Computational notebook: a minibinder for the chemoreceptor glutamine deamidase CheD

The target is the probable chemoreceptor glutamine deamidase CheD, from Bacteria.

Target sequence: MTQRERVSISEFRLATAPVVLVSYGLGSCLAIALWDGQRQQGGLAHTLLPTLRAVPGERQTKYVDAAIRLMFAALLEKGSDTANLCAKLAGGANMFALSQNGHGGIGARNIAAARVALADIGIDVAAEDVGGDFGRTVEFDLASGALTVRAARGREDRVL

Starting binder, the first template: RPVTEEERESLLEAILLGMEELLERRGGDPAEYVRMAERLRRLVDEDLRVFRRLARAARRGEEAFIREAERVLREN

Predicted complex (target, then binder):
Amino acid sequence: MTQRERVSISEFRLATAPVVLVSYGLGSCLAIALWDGQRQQGGLAHTLLPTLRAVPGERQTKYVDAAIRLMFAALLEKGSDTANLCAKLAGGANMFALSQNGHGGIGARNIAAARVALADIGIDVAAEDVGGDFGRTVEFDLASGALTVRAARGREDRVL
Amino acid sequence: RPVTEEERESLLEAILLGMEELLERRGGDPAEYVRMAERLRRLVDEDLRVFRRLARAARRGEEAFIREAERVLREN
Repeated sequence: MTQRERVSISEFRLATAPVVLVSYGLGSCLAIALWDGQRQQGGLAHTLLPTLRAVPGERQTKYVDAAIRLMFAALLEKGSDTANLCAKLAGGANMFALSQNGHGGIGARNIAAARVALADIGIDVAAEDVGGDFGRTVEFDLASGALTVRAARGREDRVL
Repeated sequence: RPVTEEERESLLEAILLGMEELLERRGGDPAEYVRMAERLRRLVDEDLRVFRRLARAARRGEEAFIREAERVLREN
């Protein structure tokens, strides 16, 4: 039986086949999937901001860079080998007219932070569906490694 | 009518980003803005009218959302 488990903002969750991990309502948030195809295990993180800021009471997994490092470390602890891990990204849209004074929206900054953090740990991005101006929901199937992206109105589902 | 998971998570994102914007504008202790975001989250979970009020504001944009979020905090 396929089991669906939710990953909310500022969380990550590890799972093994036949689990499907789900994150809803991705605007500028970035979903980060790591998949070990050898072990059929992985994780999904639902991140909000690009770079760790130490604040009492906040989960570190709110931040793209920290979430990637923590999820990677947790997968290594469960026996994954870096060589068998790949990443998939979804989200990072510009949903609001957030400050036009920045150098791109928070979505773009989340995407850039993910690329840096993944490169630092030696994990390739195998596929992505990022940017734009629409919301997304993702489903990550640990058995196949597929990241299915359902977009807000008007766009066909994509399988990464 | 029930709130979908997409609607709930989208509004939570707006709440979190709105309080981060206030921190950027006003400075001060980040923990205060984290507490404001948590209070807003509880209010929208407890009261559908507050949820709809803030969701409407979010659709109008960041400034409208921040104004309405602050009004909600003052009222509660």

Structures and outcomes here are all computed, not measured, so real binding could differ from what the models predict.

Trial 1 makes the double substitution Glu13Ser/Glu62Ile on the starting design. The pair is expected to be a much weaker binder. In the template, Glu13 sits on helix 1, where its side chain hydrogen-bonds to the backbone of the target's Ser28 and Cys29 and to the side chain of Ser28, and also lies against Gly27. Glu62, on helix 4, only grazes the target's Leu98 and Ser99. With both changes in place, the model no longer settles on a reliable placement, so no new contacts can be read. Serine is shorter than glutamate and carries no charge, which may cost the loop contacts, but the trial cannot separate the two substitutions. The template is unchanged.

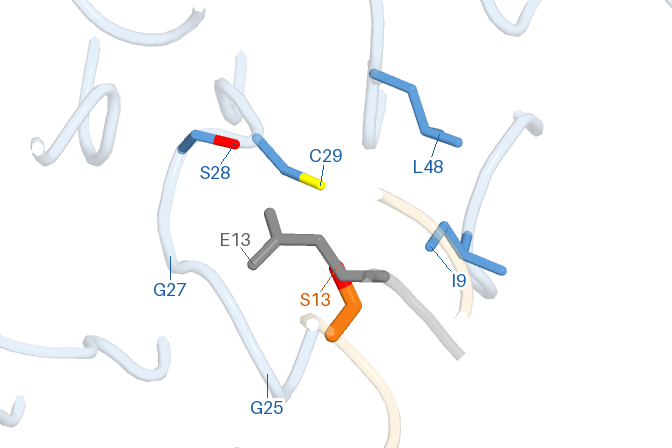
Close-up of Glu13Ser, with the old side chain in gray, the new one in orange and the target's residues, including Gly27, Ser28 and Cys29, in blue. These views use one predicted model apiece and draw its polar contacts as dashes; the description keeps to bonds found in a majority of the models.

Trial 2 makes the single substitution Glu13Asp on the same template. Computed binding goes down sharply. This is the helix 1 residue that holds the target's Gly27-Ser28-Cys29 loop, and here it changes alone. Aspartate keeps the negative charge but is one carbon shorter, and again the model finds no dependable pose. A likely reading is that charge by itself is not enough and that the length of glutamate matters for reaching this loop. The starting design remains the template.

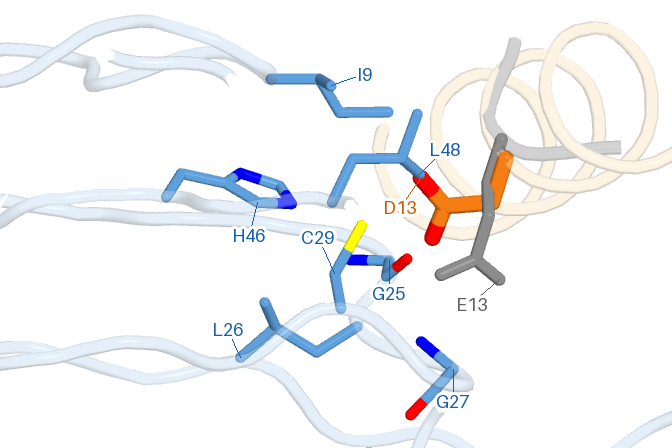
Close-up of Glu13Asp, laid onto the earlier design's pose, with the target's Gly27, Cys29 and Leu48 among the residues drawn.

Trial 3 makes the double substitution Val34Trp/Glu62Gly. The modelled interface improves. On helix 2, Val34 merely brushes the target's Val55 and Glu58, whereas Trp34 lies firmly against Val55, Gly57 and Glu58. On helix 4, Gly62 makes only light contact with the target's Phe96 and Leu98, much as Glu62 did with Leu98 and Ser99. Nearby, the binder's Glu21 now rests on Leu98 and its Phe65 on Phe96. The large tryptophan surface probably helps cover the Val55-Glu58 loop, though the two substitutions came together and neither can be given the credit. Both are carried forward in the new template.

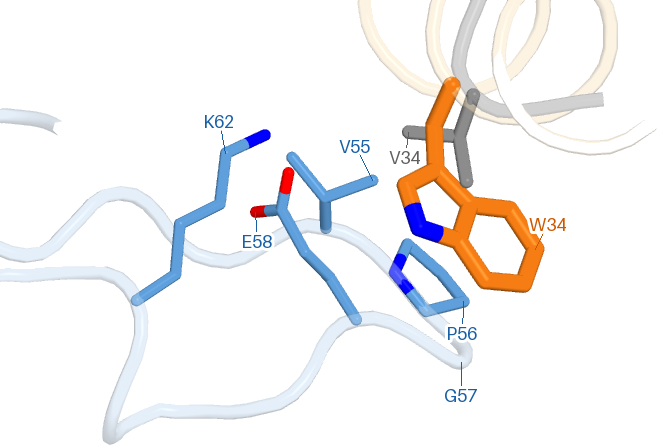
Close-up of Val34Trp, with the target's Val55, Pro56, Gly57, Glu58 and Lys62 drawn.

Trial 4 makes the substitution Glu20Ser. The calculation strongly disfavors it. Glu20 sits on helix 1, where it forms salt bridges with the target's Arg53 and Lys62 and lies along Leu49, although the target's negatively charged Glu58 is also close by. Serine has no charge to offer the two basic residues, and the model loses confidence in any binding pose. The loss of those charge pairs is the plainest explanation. The template keeps Glu20.

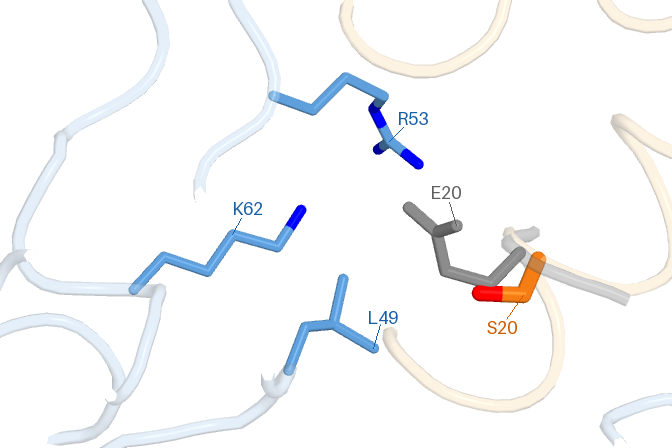
Close-up of Glu20Ser, laid onto the earlier design's pose, with the target's Leu49, Arg53 and Lys62 drawn.

Trial 5 makes the double substitution Glu13Tyr/Glu24Asp. The result is predicted to bind far more weakly. In the current template, the side chain of Glu13 hydrogen-bonds to the backbone of the target's Gly27, Ser28 and Cys29, while Glu24, further along helix 1, just reaches Asn101. No trustworthy pose emerges with the two changes. Tyrosine is bulkier than glutamate and has no negative charge, so it may fit this loop poorly, but the share owed to Glu24Asp is unknown. Neither substitution is kept.

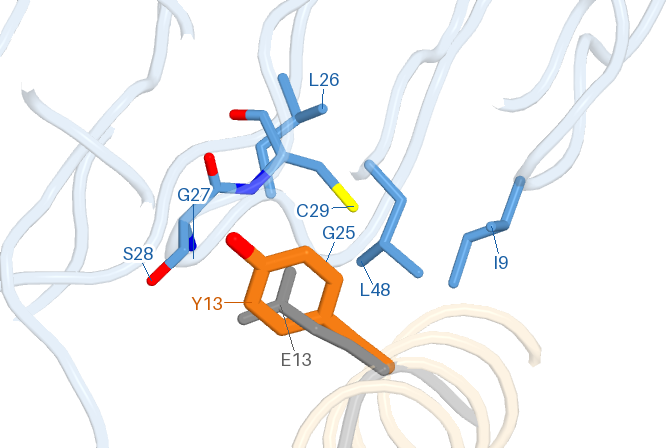
Close-up of Glu13Tyr, laid onto the earlier design's pose, with the target's Gly27, Ser28, Cys29 and Leu48 among the residues drawn.

Trial 6 makes the substitution Glu20Asp. It is expected to be a weaker binder. The shorter Asp20 still lies on the target's Leu49 and keeps the salt bridge with Arg53, but the one with Lys62 is gone. The nearby clash of like charges with the target's Glu58 goes too. On helix 2, Pro30 gains contact with Val55 while Trp34 gives it up. The missing Lys62 bridge probably accounts for at least part of the loss, and a side chain one carbon shorter would explain why it is missing. The template stands.

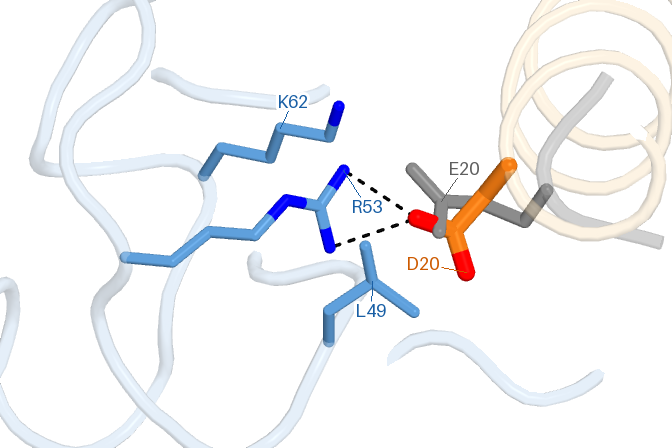
Close-up of Glu20Asp, with the target's Leu49, Arg53 and Lys62 drawn.

Trial 7 makes the substitution Glu13Asp, this time in the template that carries Trp34 and Gly62. Predicted binding is again much worse. Glu13 has the same role as before, with its side chain bonded to the backbone of the target's Gly27, Ser28 and Cys29, and aspartate once more leaves the model without a convincing pose. The improved surroundings do not rescue the shorter acid, which fits the idea that length as well as charge counts here. Glu13 stays in the template.

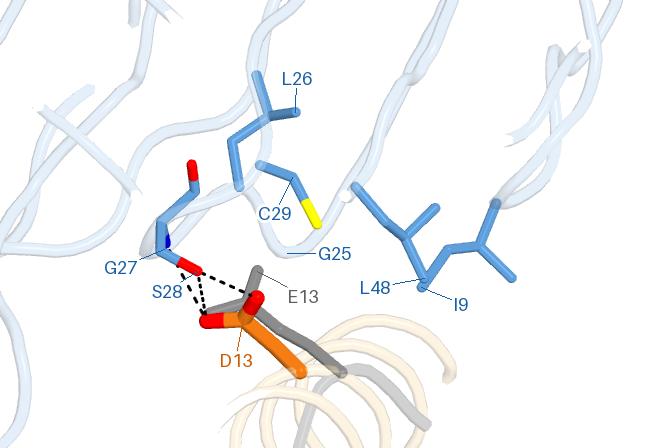
Close-up of Glu13Asp in the later template, with the target's Gly27, Ser28, Cys29 and Leu48 among the residues drawn.

Trial 8 makes the substitution Glu21Tyr. It is favored by the calculation. Glu21 lies on helix 1 and touches the target's Leu98. Tyr21 keeps that contact and extends it to Phe96 and Ile106. All three target residues are hydrophobic, so an aromatic ring plausibly suits them better than a charged carboxylate does. Because this is a single change, the predicted gain belongs to it. Tyr21 joins Trp34 and Gly62 in the template.

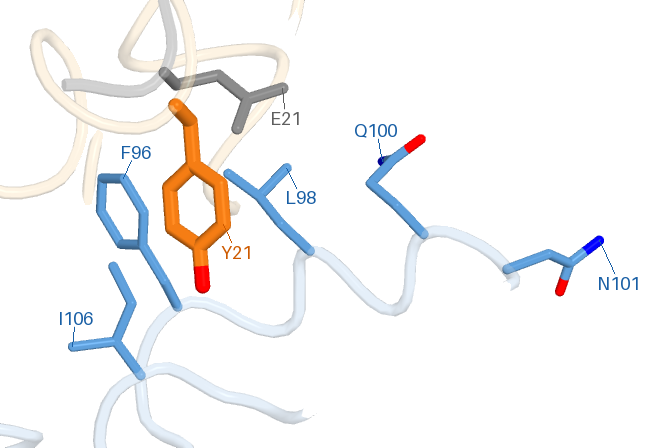
Close-up of Glu21Tyr, with the target's Phe96, Leu98, Gln100, Asn101 and Ile106 drawn.

Trial 9 makes the substitution Leu23Tyr. Computed binding goes up. Leu23, near the end of helix 1, scarcely meets the target's Arg53, while Tyr23 lies squarely against it. Pro30 shifts its contact from Arg53 to Val55 at the same time. An aromatic ring can sit favorably against a positively charged arginine, which may be why tyrosine does better than leucine here. The template now carries Trp34, Gly62, Tyr21 and Tyr23.

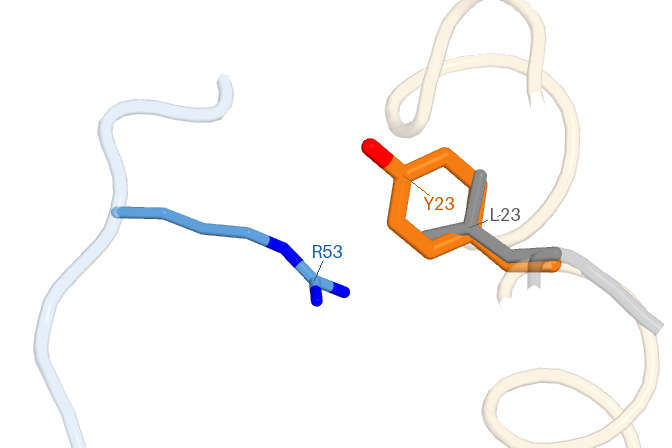
Close-up of Leu23Tyr, with the target's Arg53 drawn.

Trial 10 makes the double substitution Glu9Ile/Leu16Trp. The modelled interface deteriorates badly. Both residues are on helix 1. Glu9 lies on the target's Ser8 and Tyr24, and its side chain hydrogen-bonds to the backbone of Ile9. Leu16 fills in against Ile9 and Leu48. After the double change the model offers no pose worth trusting. Isoleucine cannot make the hydrogen bond that Glu9 makes, and tryptophan is much larger than leucine, but which of the two does the harm is not resolved here. The template is retained.

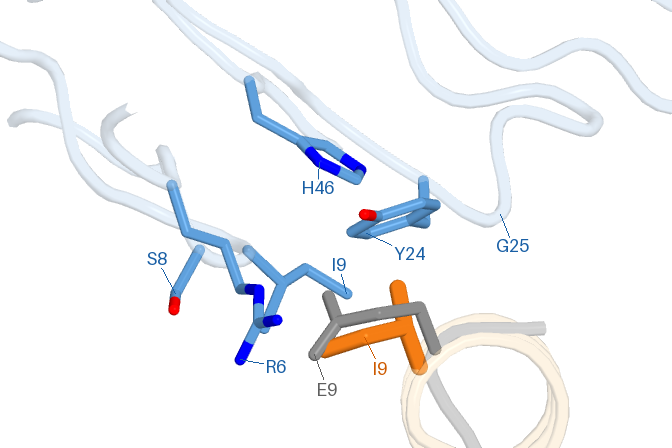
Close-up of Glu9Ile, with the target's Arg6, Ser8, Ile9, Tyr24, Gly25 and His46 drawn.

Trial 11 makes the substitution Glu70Leu. Predicted binding is essentially unchanged. Position 70 is on helix 4 and has no steady contact with the target, either as glutamate or as leucine. A residue away from the interface would be expected to matter little to binding, and that is what the calculation shows. With no gain to justify a change, the template keeps Glu70.

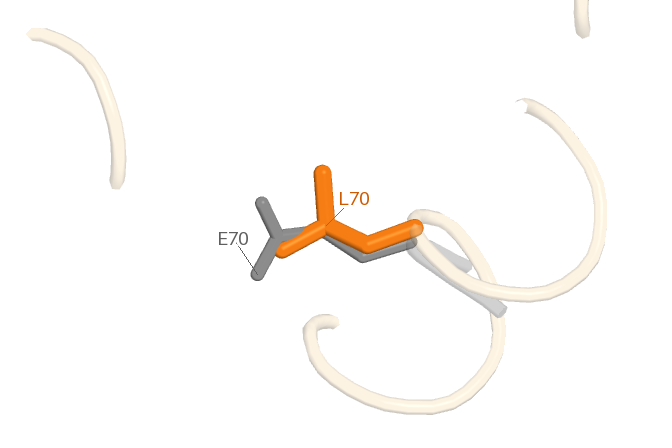
Close-up of Glu70Leu, where no target residue is close enough to be drawn.

Trial 12 makes the substitution Leu16Ala. The variant is predicted to be a weaker binder. Leu16 lies against the target's Ile9 and Leu48. Ala16 loses Ile9 and only skims Leu48, while Pro30 picks up a contact with Arg53. The simplest inference is that the small alanine leaves hydrophobic surface uncovered, and the new Pro30 contact does not make up for it. Leu16 remains in the template.

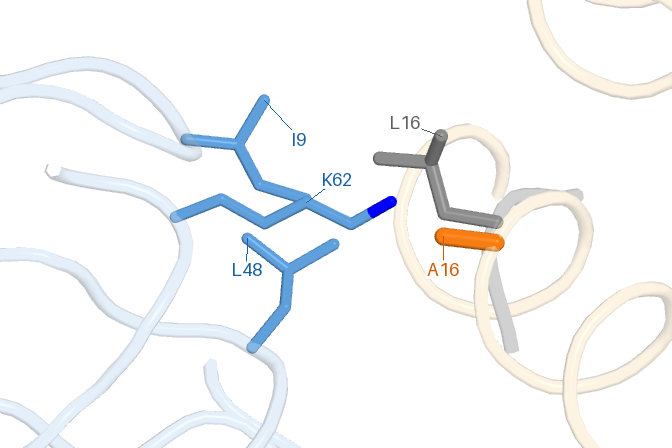
Close-up of Leu16Ala, with the target's Ile9, Leu48 and Lys62 drawn.

Trial 13 makes the substitution Leu17Asp. A much weaker binder is expected. Leu17, on helix 1, packs against the target's Phe96 and Ile106, a greasy patch. Aspartate would place a negative charge there, and the model can no longer place the binder with confidence. Charge set against hydrophobic side chains is the probable cause. The template does not change.

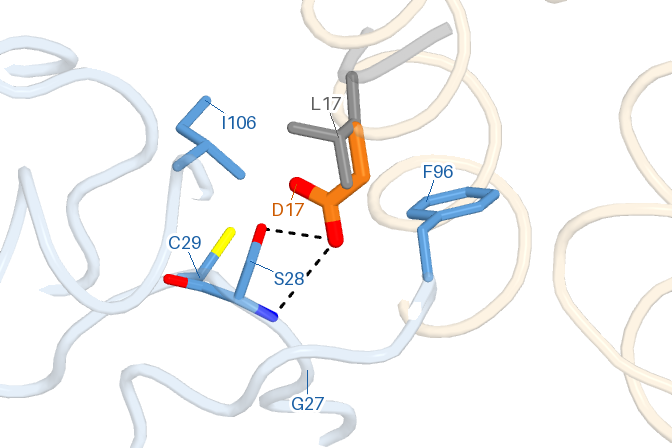
Close-up of Leu17Asp, with the target's Gly27, Ser28, Cys29, Phe96 and Ile106 drawn.

Trial 14 makes the substitution Gly62Leu. The calculation disfavors it. Gly62, on helix 4, shares a backbone-to-backbone hydrogen bond with the target's Phe96. Leu62 instead lays its side chain on Phe96 and Leu98, but that hydrogen bond disappears. Ala14 and Phe65 also lose their contacts with Phe96, and Glu63 loses Leu98. The bulk of leucine may be pushing its neighbors off the same surface, so that its own new contacts do not pay for the ones lost. Gly62 stays.

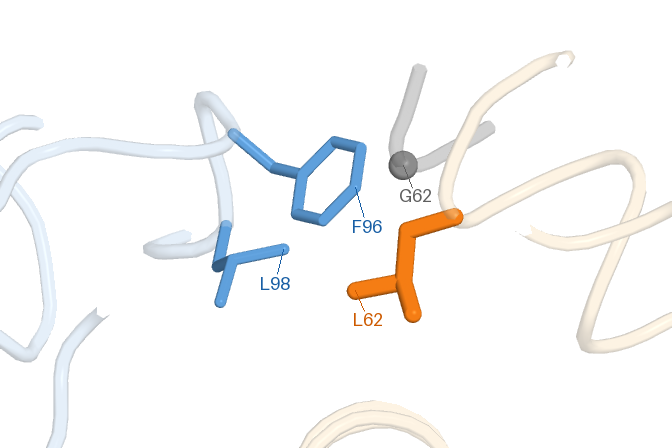
Close-up of Gly62Leu, with the target's Phe96 and Leu98 drawn.

Trial 15 makes the substitution Glu9Met. Computed binding falls steeply. Glu9 bonds through its side chain to the backbone of the target's Ile9 and lies on Ser8 and Tyr24. Methionine is similar in length but uncharged, and no reliable pose is found. Since only this position changes, the trial suggests that the polar, charged end of Glu9 matters and that reach alone does not replace it. The template keeps Glu9.

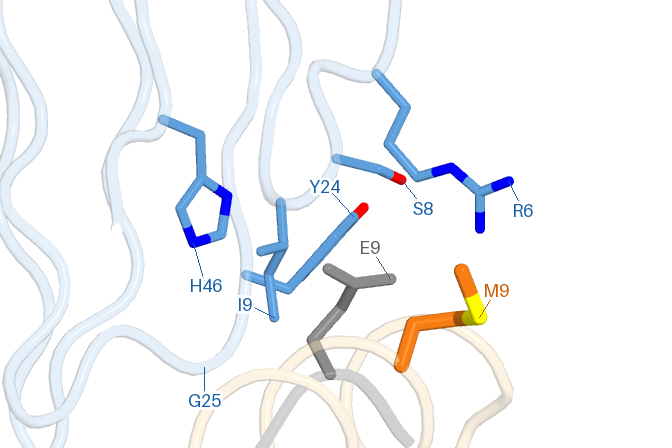
Close-up of Glu9Met, laid onto the earlier design's pose, with the target's Arg6, Ser8, Ile9, Tyr24, Gly25 and His46 drawn.

Trial 16 makes the substitution Glu20Ala. It is expected to bind far less well. In this template Glu20 lies on the target's Leu49 and Ile106 and forms a salt bridge with Arg53. Ala20 only just meets Leu49. Glu24 takes up a salt bridge with Arg53 and Glu13 a hydrogen bond with Ser28, yet Tyr23 comes away from Arg53, Glu9 from Ser8, and Glu13 no longer lies against Ser28. Losing both the charge and the length of Glu20 probably drives the drop, and Glu24 does not appear to compensate. Glu20 is kept.

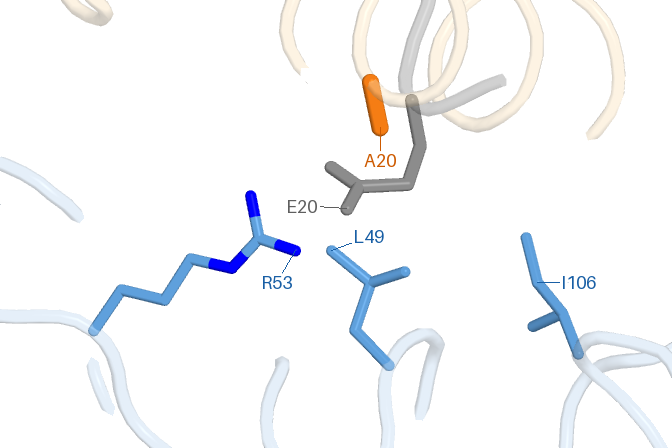
Close-up of Glu20Ala, with the target's Leu49, Arg53 and Ile106 drawn.

Trial 17 makes the substitution Glu13His. The predicted interface is much poorer. Glu13 holds the backbone of the target's Gly27, Ser28 and Cys29 through its side chain, and with histidine the model reaches no firm pose. Histidine can hydrogen-bond, but it lacks glutamate's negative charge and has a different shape, either of which could be at fault. The template is left as it was.

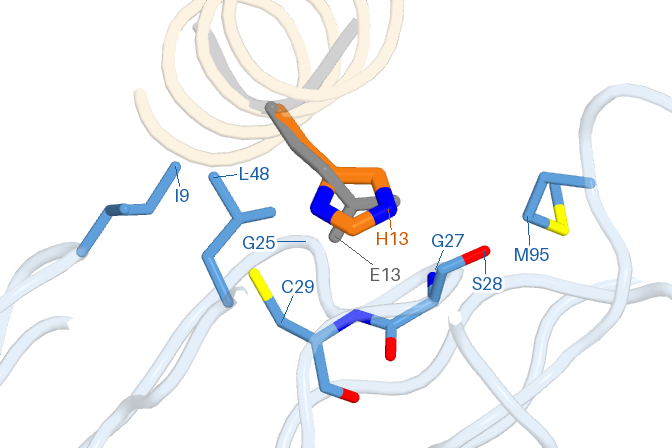
Close-up of Glu13His, laid onto the earlier design's pose, with the target's Gly27, Ser28, Cys29, Leu48 and Met95 among the residues drawn.

The best design overall is therefore the template reached in trial 9, which differs from the start by Val34Trp, Glu62Gly, Glu21Tyr and Leu23Tyr. It is predicted to bind far more strongly than the starting design, with a confidently modelled interface.

Best design: RPVTEEERESLLEAILLGMEYLYERRGGDPAEYWRMAERLRRLVDEDLRVFRRLARAARRGGEAFIREAERVLREN

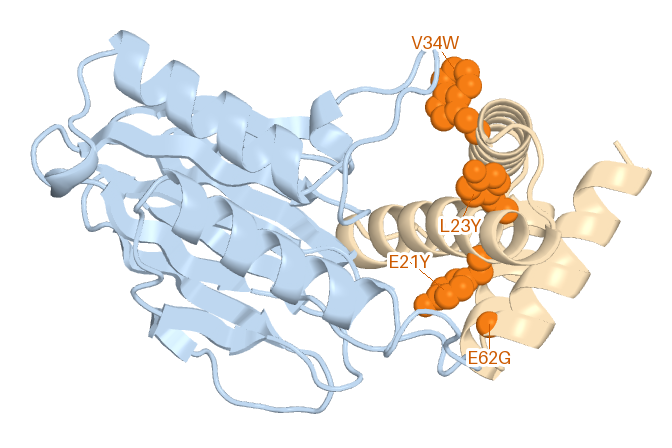
The whole final complex, with the target in pale blue, the binder in pale orange and the side chains that differ from the start as orange spheres.

What this target wants from a binder, as far as the predictions go, is a first helix that alternates acids with hydrophobic residues. Position 13 favors glutamate, facing the backbone of the target's Gly27-Cys29 loop: aspartate fails there in two templates and histidine fails alone, while serine and tyrosine fail only in company with other changes. Position 9 also favors glutamate, next to Ser8, Ile9 and Tyr24, and methionine is no substitute. Position 20 favors glutamate for Arg53 and Leu49. Aspartate is a partial replacement, and serine and alanine are much worse.

Between these acids, position 16 favors leucine over alanine against Ile9 and Leu48, with tryptophan untested on its own. Position 17 favors a hydrophobic side chain and should not carry a negative charge, since it faces Phe96 and Ile106. Tyrosine is favored at position 21, over Phe96, Leu98 and Ile106, and at position 23, against Arg53.

On the other helices, tryptophan at position 34 and glycine at position 62 are favored as a pair. Their separate contributions in that step are unknown, though a later trial does favor glycine over leucine at 62. The predictions advise against shortening or neutralizing the key glutamates, putting charge on the hydrophobic patch, or crowding helix 4 where it meets Phe96. Position 70 looks free to vary, at least between glutamate and leucine.